# Designing a minibinder against nitrate reductase, one mutation at a time

The target is a nitrate reductase from Pseudomonadota, or possibly one domain of it: MATMEQQIMTWLREEPLHLQALTQASTQNLNDAWLAAGFVRNLVWDRLHGYTQATPLNDIDVVYFNSQDCSVETDERYEQRLKAQSPELPWSVKNQARMHERHGHMPYASSAEAMSYWVEVETAIGARMNTDGQIELNAPLGLDALFAFSITPNPRHAIPAVFAERVRSKGWLSRWPKLSVKA

The starting design is a 66-residue minibinder: MTEEEIKKIEELFDEAMTSFIRAVLSMDDSDPDDKKITLEQIERLMILYLLDFKNKVIEFLKEKKQ

The two are predicted to dock like this:
């Protein structure tokens, strides 16, 4: 039987757009870089609902970690390089090494640590293409919730108003009606 | 009104303000999946935190009238 991890890797390879994005992002040689959030989460929810056509992505979120250069200009430069290769893909590039200040956290040590504070448990998931051509996953809060038809507030983020507003504004329950919000 | 009561109300306001700002920053273009926070989202968050502040002040004042 396929593990949850193996299942996600299979689904990512079966989607031409996802495989293209993983391959193109890997050419940037960004440190500790992952295509994260809705990139993986939405695909899993699509497949669990039996949808044959992937839900369009509003963003392809590339997160990476470089504490030696936290400038926004560097993020924009990587973003432009990806857009030059694939102008049809909605790239977003964000260095996680500068994100702790907005949340009042101590500096993070990795992309995984930054992701562990994200709003929903199911959003804290990333994927990348490694140098061997294999897909790797980054799931600092595990994979169980993602396969449980749930939208779960992350206790490490702990801002209920933000969680509720994201669930409302993103339209997740309308798009994926089998999901339920956990308390 | 005592100095301690005034200080408590100031603390409730400071807590509401800090919580509102943190919520706005968490919604803004710094998190994944998020685009820039909209004016509508700011208004909804502000109403929530102002109502919470109002209710906590009212609750505190009712307790002091016992």
């Amino acid at each position: 039987m396929a593990t949850m991890e193996q299942q996600i890797m299979t689904w990512l390879r079966e989607e031409p757009l996802h495989l293209q994005a993983l391959t193109q992002a890997s050419t940037q040689n960004l440190n500790d870089a992952w295509l994260a959030a809705g990139f993986v989460r939405n695909l899993v929810w699509d497949r669990l609902h039996g949808y044959t056509q992937a839900t369009p992505l509003n963003d392809i979120d590339v997160v990476y970690f470089n504490s030696q250069d936290c400038s926004v200009e560097t993020d924009e430069r990587y973003e432009q390089r990806l857009k030059a290769q694939s102008p049809e893909l909605p790239w977003s590039v964000k260095n996680q090494a500068r994100m702790h200040e907005r949340h009042g956290h101590m500096p993070y040590a990795s992309s995984a640590e930054a992701m562990s504070y994200w709003v929903e448990v199911e959003t804290a998931i990333g994927a990348r293409m490694n140098t061997d051509g294999q897909i790797e996953l980054n799931a600092p809060l595990g994979l169980d919730a993602l396969f449980a038809f749930s939208i779960t507030p992350n206790p490490r983020h702990a801002i209920p108003a933000v969680f509720a507003e994201r669930v409302r504004s993103k339209g997740w329950l309308s798009r994926w009606p089998k999901l339920s919000v956990k308390a | 009104m005592t100095e301690e009561e005034i200080k408590k109300i100031e603390e409730l306001f400071d807590e509401a303000m800090t919580s509102f700002i943190r919520a706005v920053l968490s919604m803004d273009d710094s998190d994944p999946d998020d685009k820039k926070i909209t004016l509508e989202q700011i208004e909804r968050l502000m109403i929530l935190y102002l109502l919470d502040f109002k209710n906590k002040v009212i609750e505190f004042l009712k307790e002091k009238k016992q």

The site is largely helical and rich in positive charge, including the target's Arg41, Lys94, Arg102, Arg166 and Lys170. Acidic Asp59, Asp61 and Glu165 and nonpolar Ala161 and Val162 also contribute. The binder meets it with two helices and the acidic loop between them.

All structures and binding effects here are computed, and none has been measured. Each round makes one mutation in the incumbent, the best design so far.

## Round 1: histidine in place of Gln41

Would histidine here hurt the binder's grip? Yes, it is predicted to weaken binding.

Gln41, on the binder's second helix, rests against the target's Glu165 and hydrogen-bonds to it. Histidine still touches Glu165 but bonds to the target's Ser169 instead. Flexible glutamine may suit this spot better than a ring, even though new salt bridges appear elsewhere.

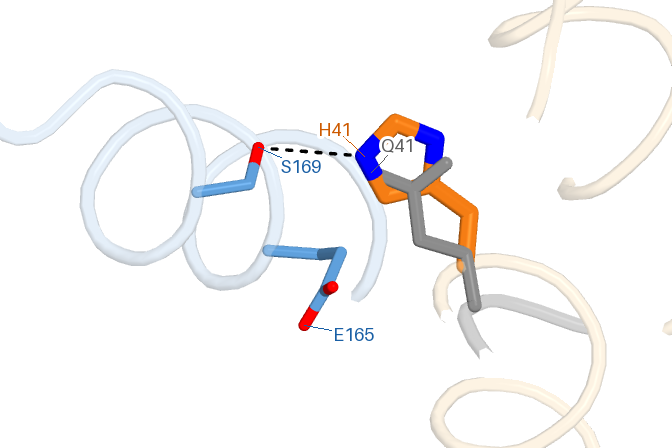
Histidine (orange) in place of the binder's Gln41 (gray), with the target's Glu165 and Ser169 in blue. Only one of the repeated predictions is pictured each time, with dashes for its possible hydrogen bonds; the discussion ignores those that don't recur across predictions.

## Round 2: methionine in place of Lys35

How does methionine compare with the incumbent's lysine? It is predicted to underperform.

Lys35, in the binder's loop, forms a salt bridge with the target's Asp59. Methionine has similar reach but no charge, which may explain the loss. The variant has no reliable modeled pose to confirm this.

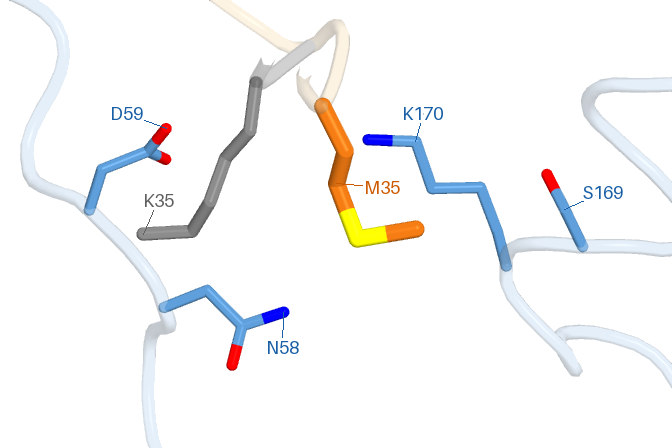
Methionine in place of Lys35, with the target's Asn58, Asp59, Ser169 and Lys170.

## Round 3: methionine in place of Glu40

What does this mutation do to the strength of the complex? The prediction is that it weakens it.

Glu40, on the binder's second helix, only grazes the target's Arg168. Their opposite charges might help from a distance, but so faint a contact explains little, and the variant's placement is uncertain.

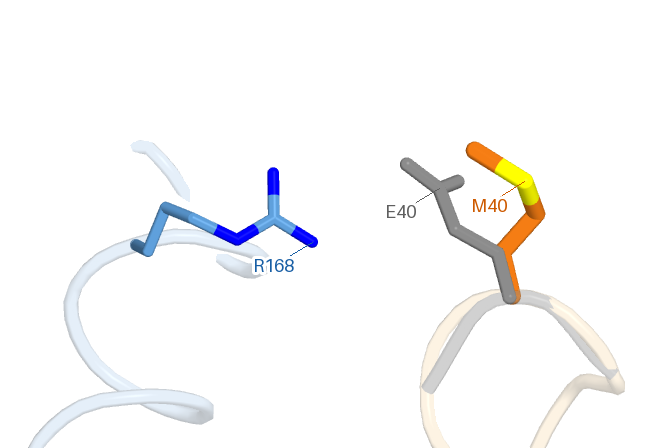
Methionine in place of Glu40, with the target's Arg168.

## Round 4: asparagine in place of Tyr49

Suppose asparagine goes in here: what happens to binding? It is expected to weaken a great deal.

Tyr49, further along the binder's second helix, lies against the target's Ala161. Small, polar asparagine would cover that methyl group poorly and may also destabilize the helix. Both are inferences, since no trustworthy pose emerges.

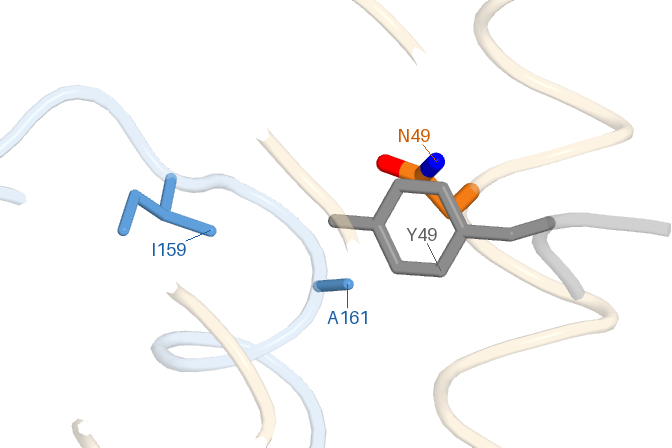
Asparagine in place of Tyr49, with the target's Ile159 and Ala161.

## Round 5: glutamate in place of Leu45

Does glutamate make this a weaker binder? Yes, much weaker, by prediction.

The binder's Leu45 sits a turn before Tyr49 and also touches the target's Ala161. Glutamate would bring a charge onto this nonpolar patch, near the target's acidic Glu165. That is a plausible cost, though the variant cannot be placed with confidence.

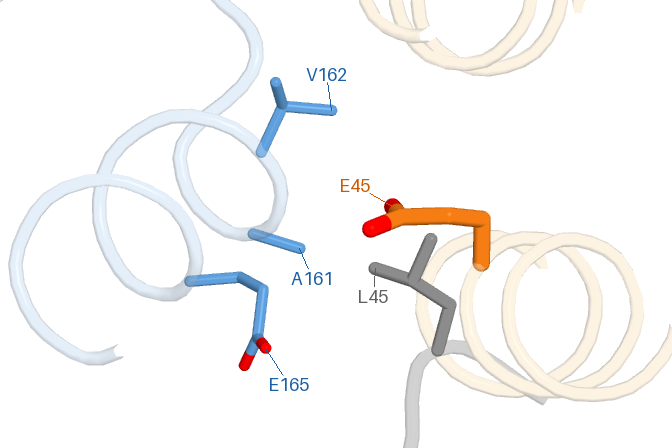
Glutamate in place of Leu45, with the target's Ala161, Val162 and Glu165.

## Round 6: glutamate in place of Asp33

Would this mutation loosen the binder's hold? No, it is expected to improve it.

Asp33, in the binder's loop, forms salt bridges with the target's Arg41 and Arg166 and hydrogen-bonds to the backbone of its Gly38. Glutamate keeps the Arg41 and Gly38 links and adds contact with the target's Ala37. It gives up the Arg166 bridge and a backbone bond to the target's Asp61, whose like charge stays close.

The longer side chain may fit better, but with contacts also lost on the binder's second helix, the gain is not fully explained. The Glu33 design becomes the incumbent.

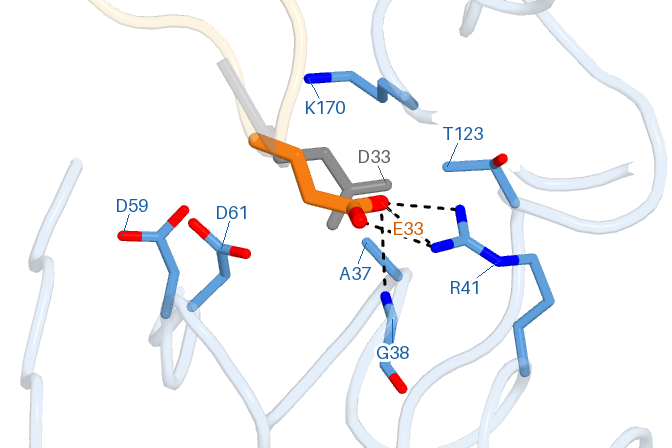
Glutamate in place of Asp33, with target residues including Ala37, Gly38, Arg41 and Asp61.

## Round 7: glycine in place of Ser30

How does glycine measure up to the incumbent's serine? It is predicted to fall far short.

Ser30, in the binder's loop, touches and hydrogen-bonds to the target's Arg102. Glycine merely brushes the target's His103 and Trp118, and the binder's Asp28 and Asp31 lose hydrogen bonds too. Removing the side chain likely costs an anchor and loosens the loop.

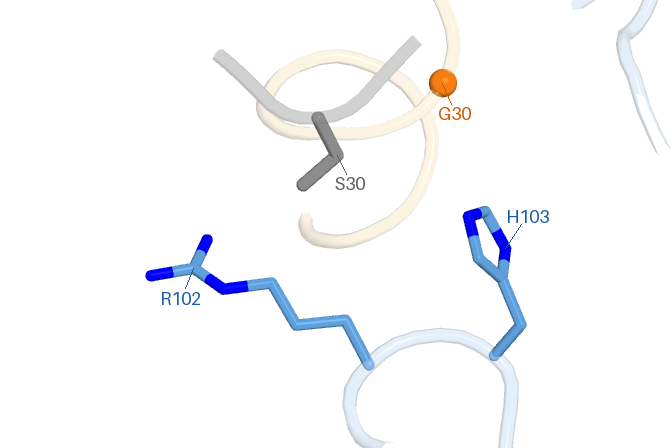
Glycine in place of Ser30, with the target's Arg102 and His103.

## Round 8: glutamate in place of Asp28

What does this mutation do to the complex? It is predicted to weaken it sharply.

The binder's Asp28 holds the target's Arg102 through a salt bridge and a backbone hydrogen bond. Glutamate has the same charge yet hardly reaches that arginine. The binder's Asp29 takes over the bridge, while Ser30 and Asp31 lose hydrogen bonds. One extra carbon seems enough to disturb the loop.

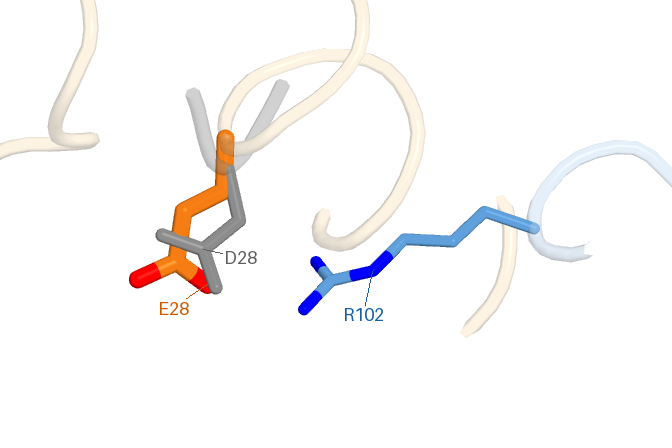
Glutamate in place of Asp28, with the target's Arg102.

## Round 9: glutamate in place of Lys35

If this charge is reversed, what happens to binding? It is expected to weaken.

The binder's salt bridge to the target's Asp59 disappears, and glutamate finds no lasting partner. Methionine also fared worse here, so the likely common cause is losing the positive charge.

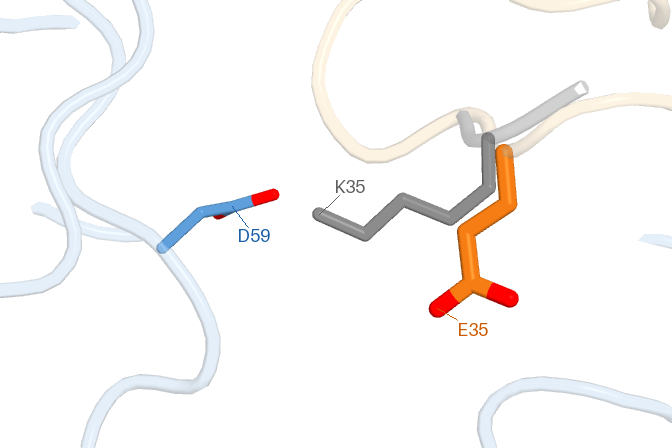
Glutamate in place of Lys35, with the target's Asp59.

## Round 10: aspartate in place of Leu48

Does aspartate make the binder weaker? No, predicted binding is about unchanged.

Leu48, on the binder's second helix, only skims the target's Ala161, and aspartate makes no steady contact. The position seems peripheral enough to accept a charge, unlike Leu45. The incumbent stays.

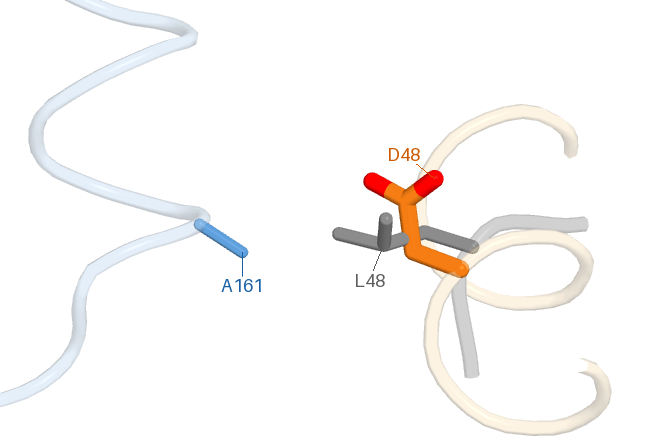
Aspartate in place of Leu48, with the target's Ala161.

## Round 11: tyrosine in place of Ser30

Would tyrosine hurt the binder's grip? No, it should improve it, according to the prediction.

The binder's serine engages only the target's Arg102. Tyrosine lies against the target's Met99, Arg102 and His103 and hydrogen-bonds to the backbone of Arg98, Met99, Glu101 and Arg102. A broad ring tipped with a hydroxyl seems well suited to this helical stretch, which offers both surface to cover and polar backbone atoms.

Although the binder's Glu33 loses its bond to the target's Gly38, this design, carrying Tyr30 and Glu33, becomes the incumbent.

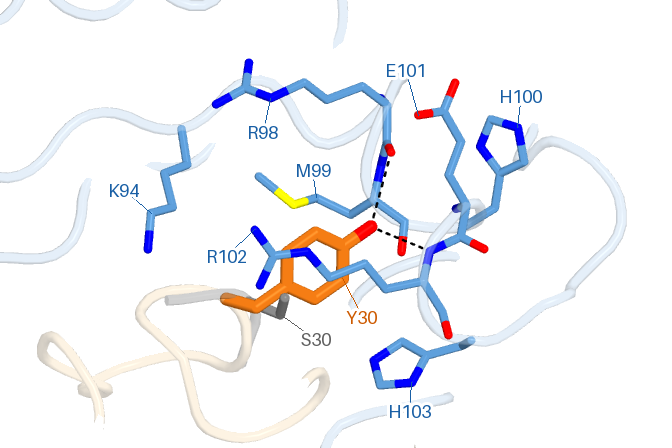
Tyrosine in place of Ser30, with the target's Lys94 and Arg98 through His103.

## Round 12: arginine in place of Leu25

How does arginine fare against the incumbent? The modeled variant does worse.

Leu25, on the binder's first helix, bonds to the target's Arg102 through its backbone. Arginine keeps that bond but presses its positive side chain against Arg102. Repulsion is a likely cost, and the binder's Tyr30 also loses its bond to the target's Glu101.

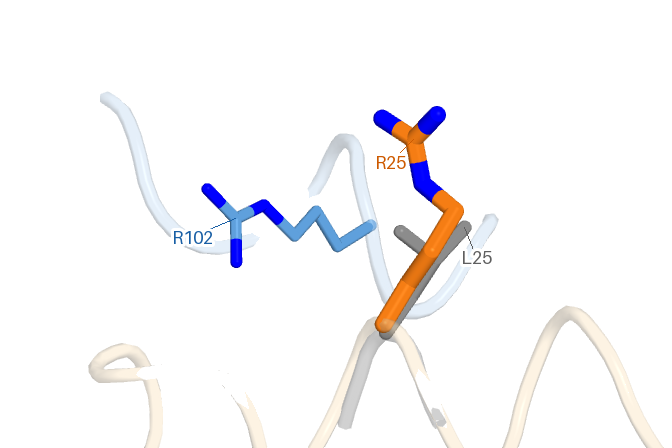
Arginine in place of Leu25, with the target's Arg102.

## Round 13: histidine in place of Asp31

What does histidine do to the strength of the complex? It is expected to reduce it.

Asp31, in the binder's loop, hydrogen-bonds to the target's His103 and His157 and touches Val119. Histidine contacts the target's Trp118 and Val119 but makes neither bond, and the binder's Tyr30 loses most of its backbone links. A compact acceptor appears to fit best beside these histidines.

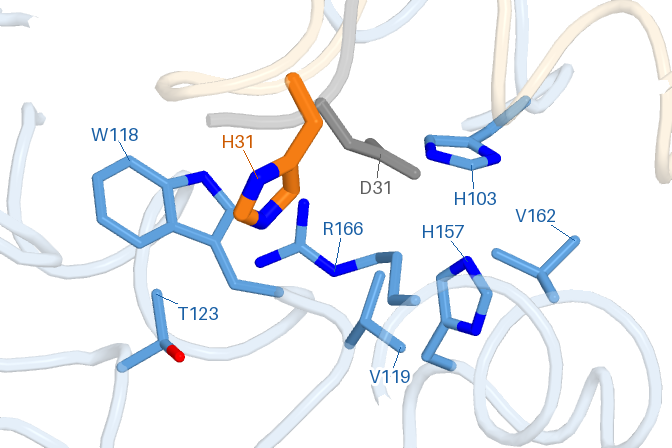
Histidine in place of Asp31, with target residues including His103, Trp118, Val119 and His157.

## Round 14: leucine in place of Met27

Suppose leucine is introduced: how does binding respond? Computed binding drops steeply.

Met27, at the end of the binder's first helix, rests on the target's Val162 and Glu165. Leucine keeps both contacts and adds Arg166, yet the binder's Tyr30 loses its bonds to the target's Arg98, Met99 and Glu101. The branched side chain may shift the adjoining loop, as its own contacts do not explain the drop.

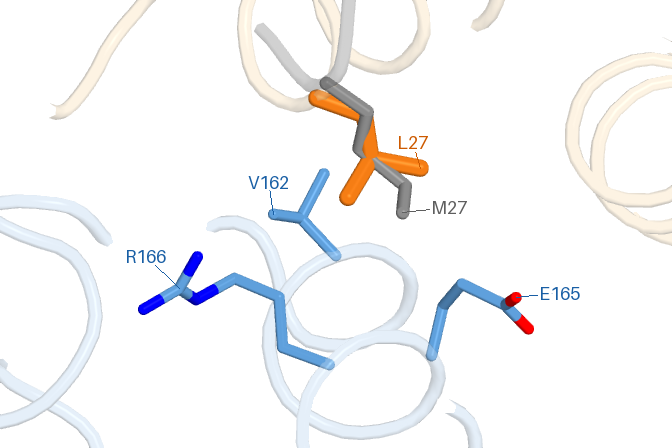
Leucine in place of Met27, with the target's Val162, Glu165 and Arg166.

## Round 15: glycine in place of Asp29

Does glycine make for a weaker binder? Yes, the predicted loss is large.

Asp29, in the binder's loop, forms a salt bridge with the target's Lys94. Glycine leaves only a faint touch on Lys94 and the target's Arg102, and the binder's Tyr30 loses the same bonds as in the previous round. Lost charge and added flexibility may both contribute.

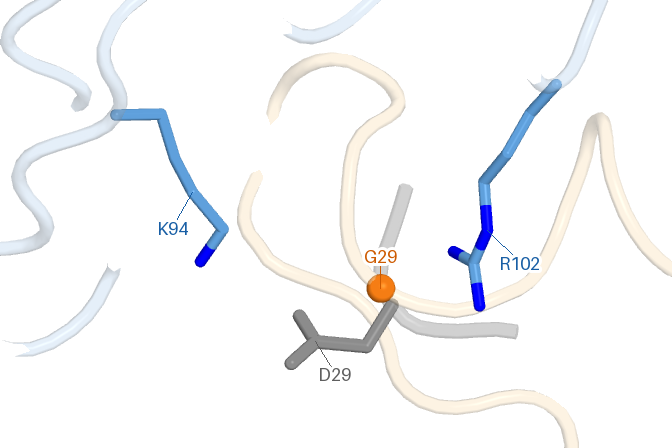
Glycine in place of Asp29, with the target's Lys94 and Arg102.

## Round 16: asparagine in place of Arg44

Would asparagine hurt the binder's hold? Yes, it is predicted to weaken it.

Arg44, on the binder's second helix, forms a salt bridge with the target's Glu165 while lying against the like-charged Arg168. Asparagine avoids that repulsion but offers Glu165 only a neutral hydrogen bond and some packing. The bridge seems worth the uncomfortable neighbor.

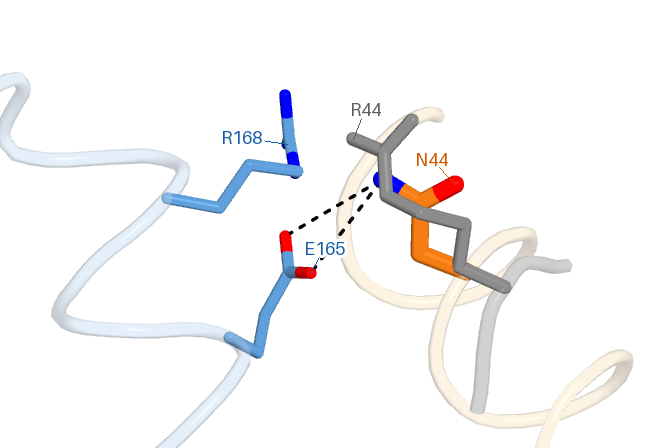
Asparagine in place of Arg44, with the target's Glu165 and Arg168.

## Round 17: tyrosine in place of Asp28

How does tyrosine here compare with the incumbent? Its predicted binding is far weaker.

The backbone of the binder's Asp28 bonds to the target's Arg102. With tyrosine, that bond moves to the target's Lys94, the binder's Asp29 swaps Lys94 for Arg102, and Leu25 and Tyr30 each lose a hydrogen bond. As with glutamate, a larger side chain appears to rearrange the loop.

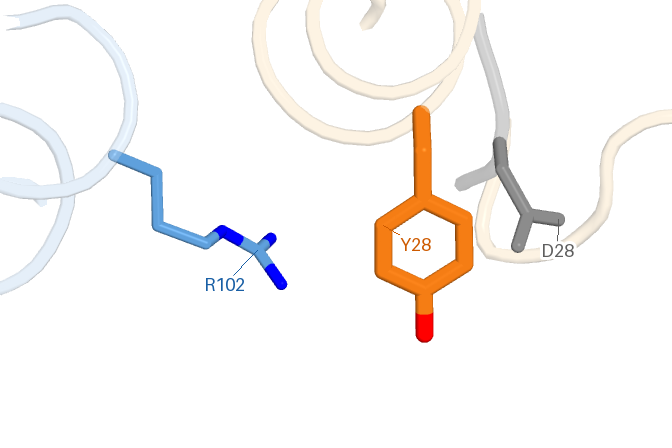
Tyrosine in place of Asp28, with the target's Arg102.

## The final design

The best design overall comes from round 11: MTEEEIKKIEELFDEAMTSFIRAVLSMDDYDPEDKKITLEQIERLMILYLLDFKNKVIEFLKEKKQ

It carries glutamate in place of Asp33 and tyrosine in place of Ser30. It is predicted to bind far better than the starting design, with a confidently modeled interface.

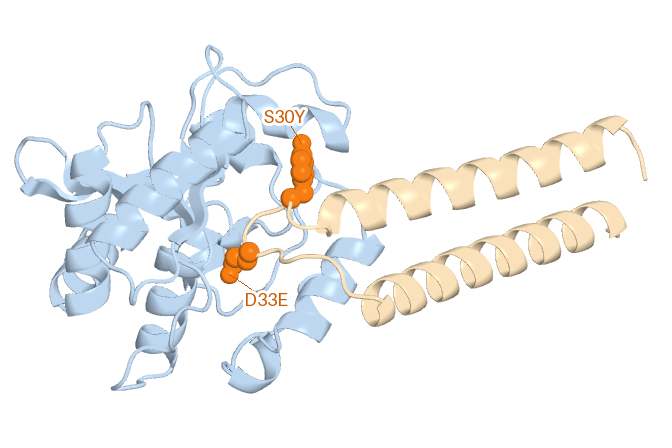
The final complex, with the target in pale blue, the binder in pale orange and the mutated side chains as orange spheres.

## What this target wants from a binder

The predictions favor a precisely shaped, acidic binder loop. Tyr30 covers the target's Arg98 to His103 stretch, Asp29 pairs with its Lys94, Asp31 bonds to its His103 and His157, and Glu33 reaches its Arg41. Position 28 does best as a short aspartate, and position 35 as lysine, although its bridge to the target's Asp59 is absent from the final model.

On the binder's helices, they favor unbranched Met27 against the target's Val162, Leu45 and Tyr49 over its Ala161, and Gln41 and Arg44 facing its Glu165. Glu40 is worth keeping, while position 48 tolerates a charge.

They disfavor glycine at binder positions 29 and 30, larger residues at 28 and 31, a positive charge at 25, and small polar or charged replacements at 49 and 45, respectively. Even conservative mutations deserve caution near the loop, where a small change can unseat the neighbors.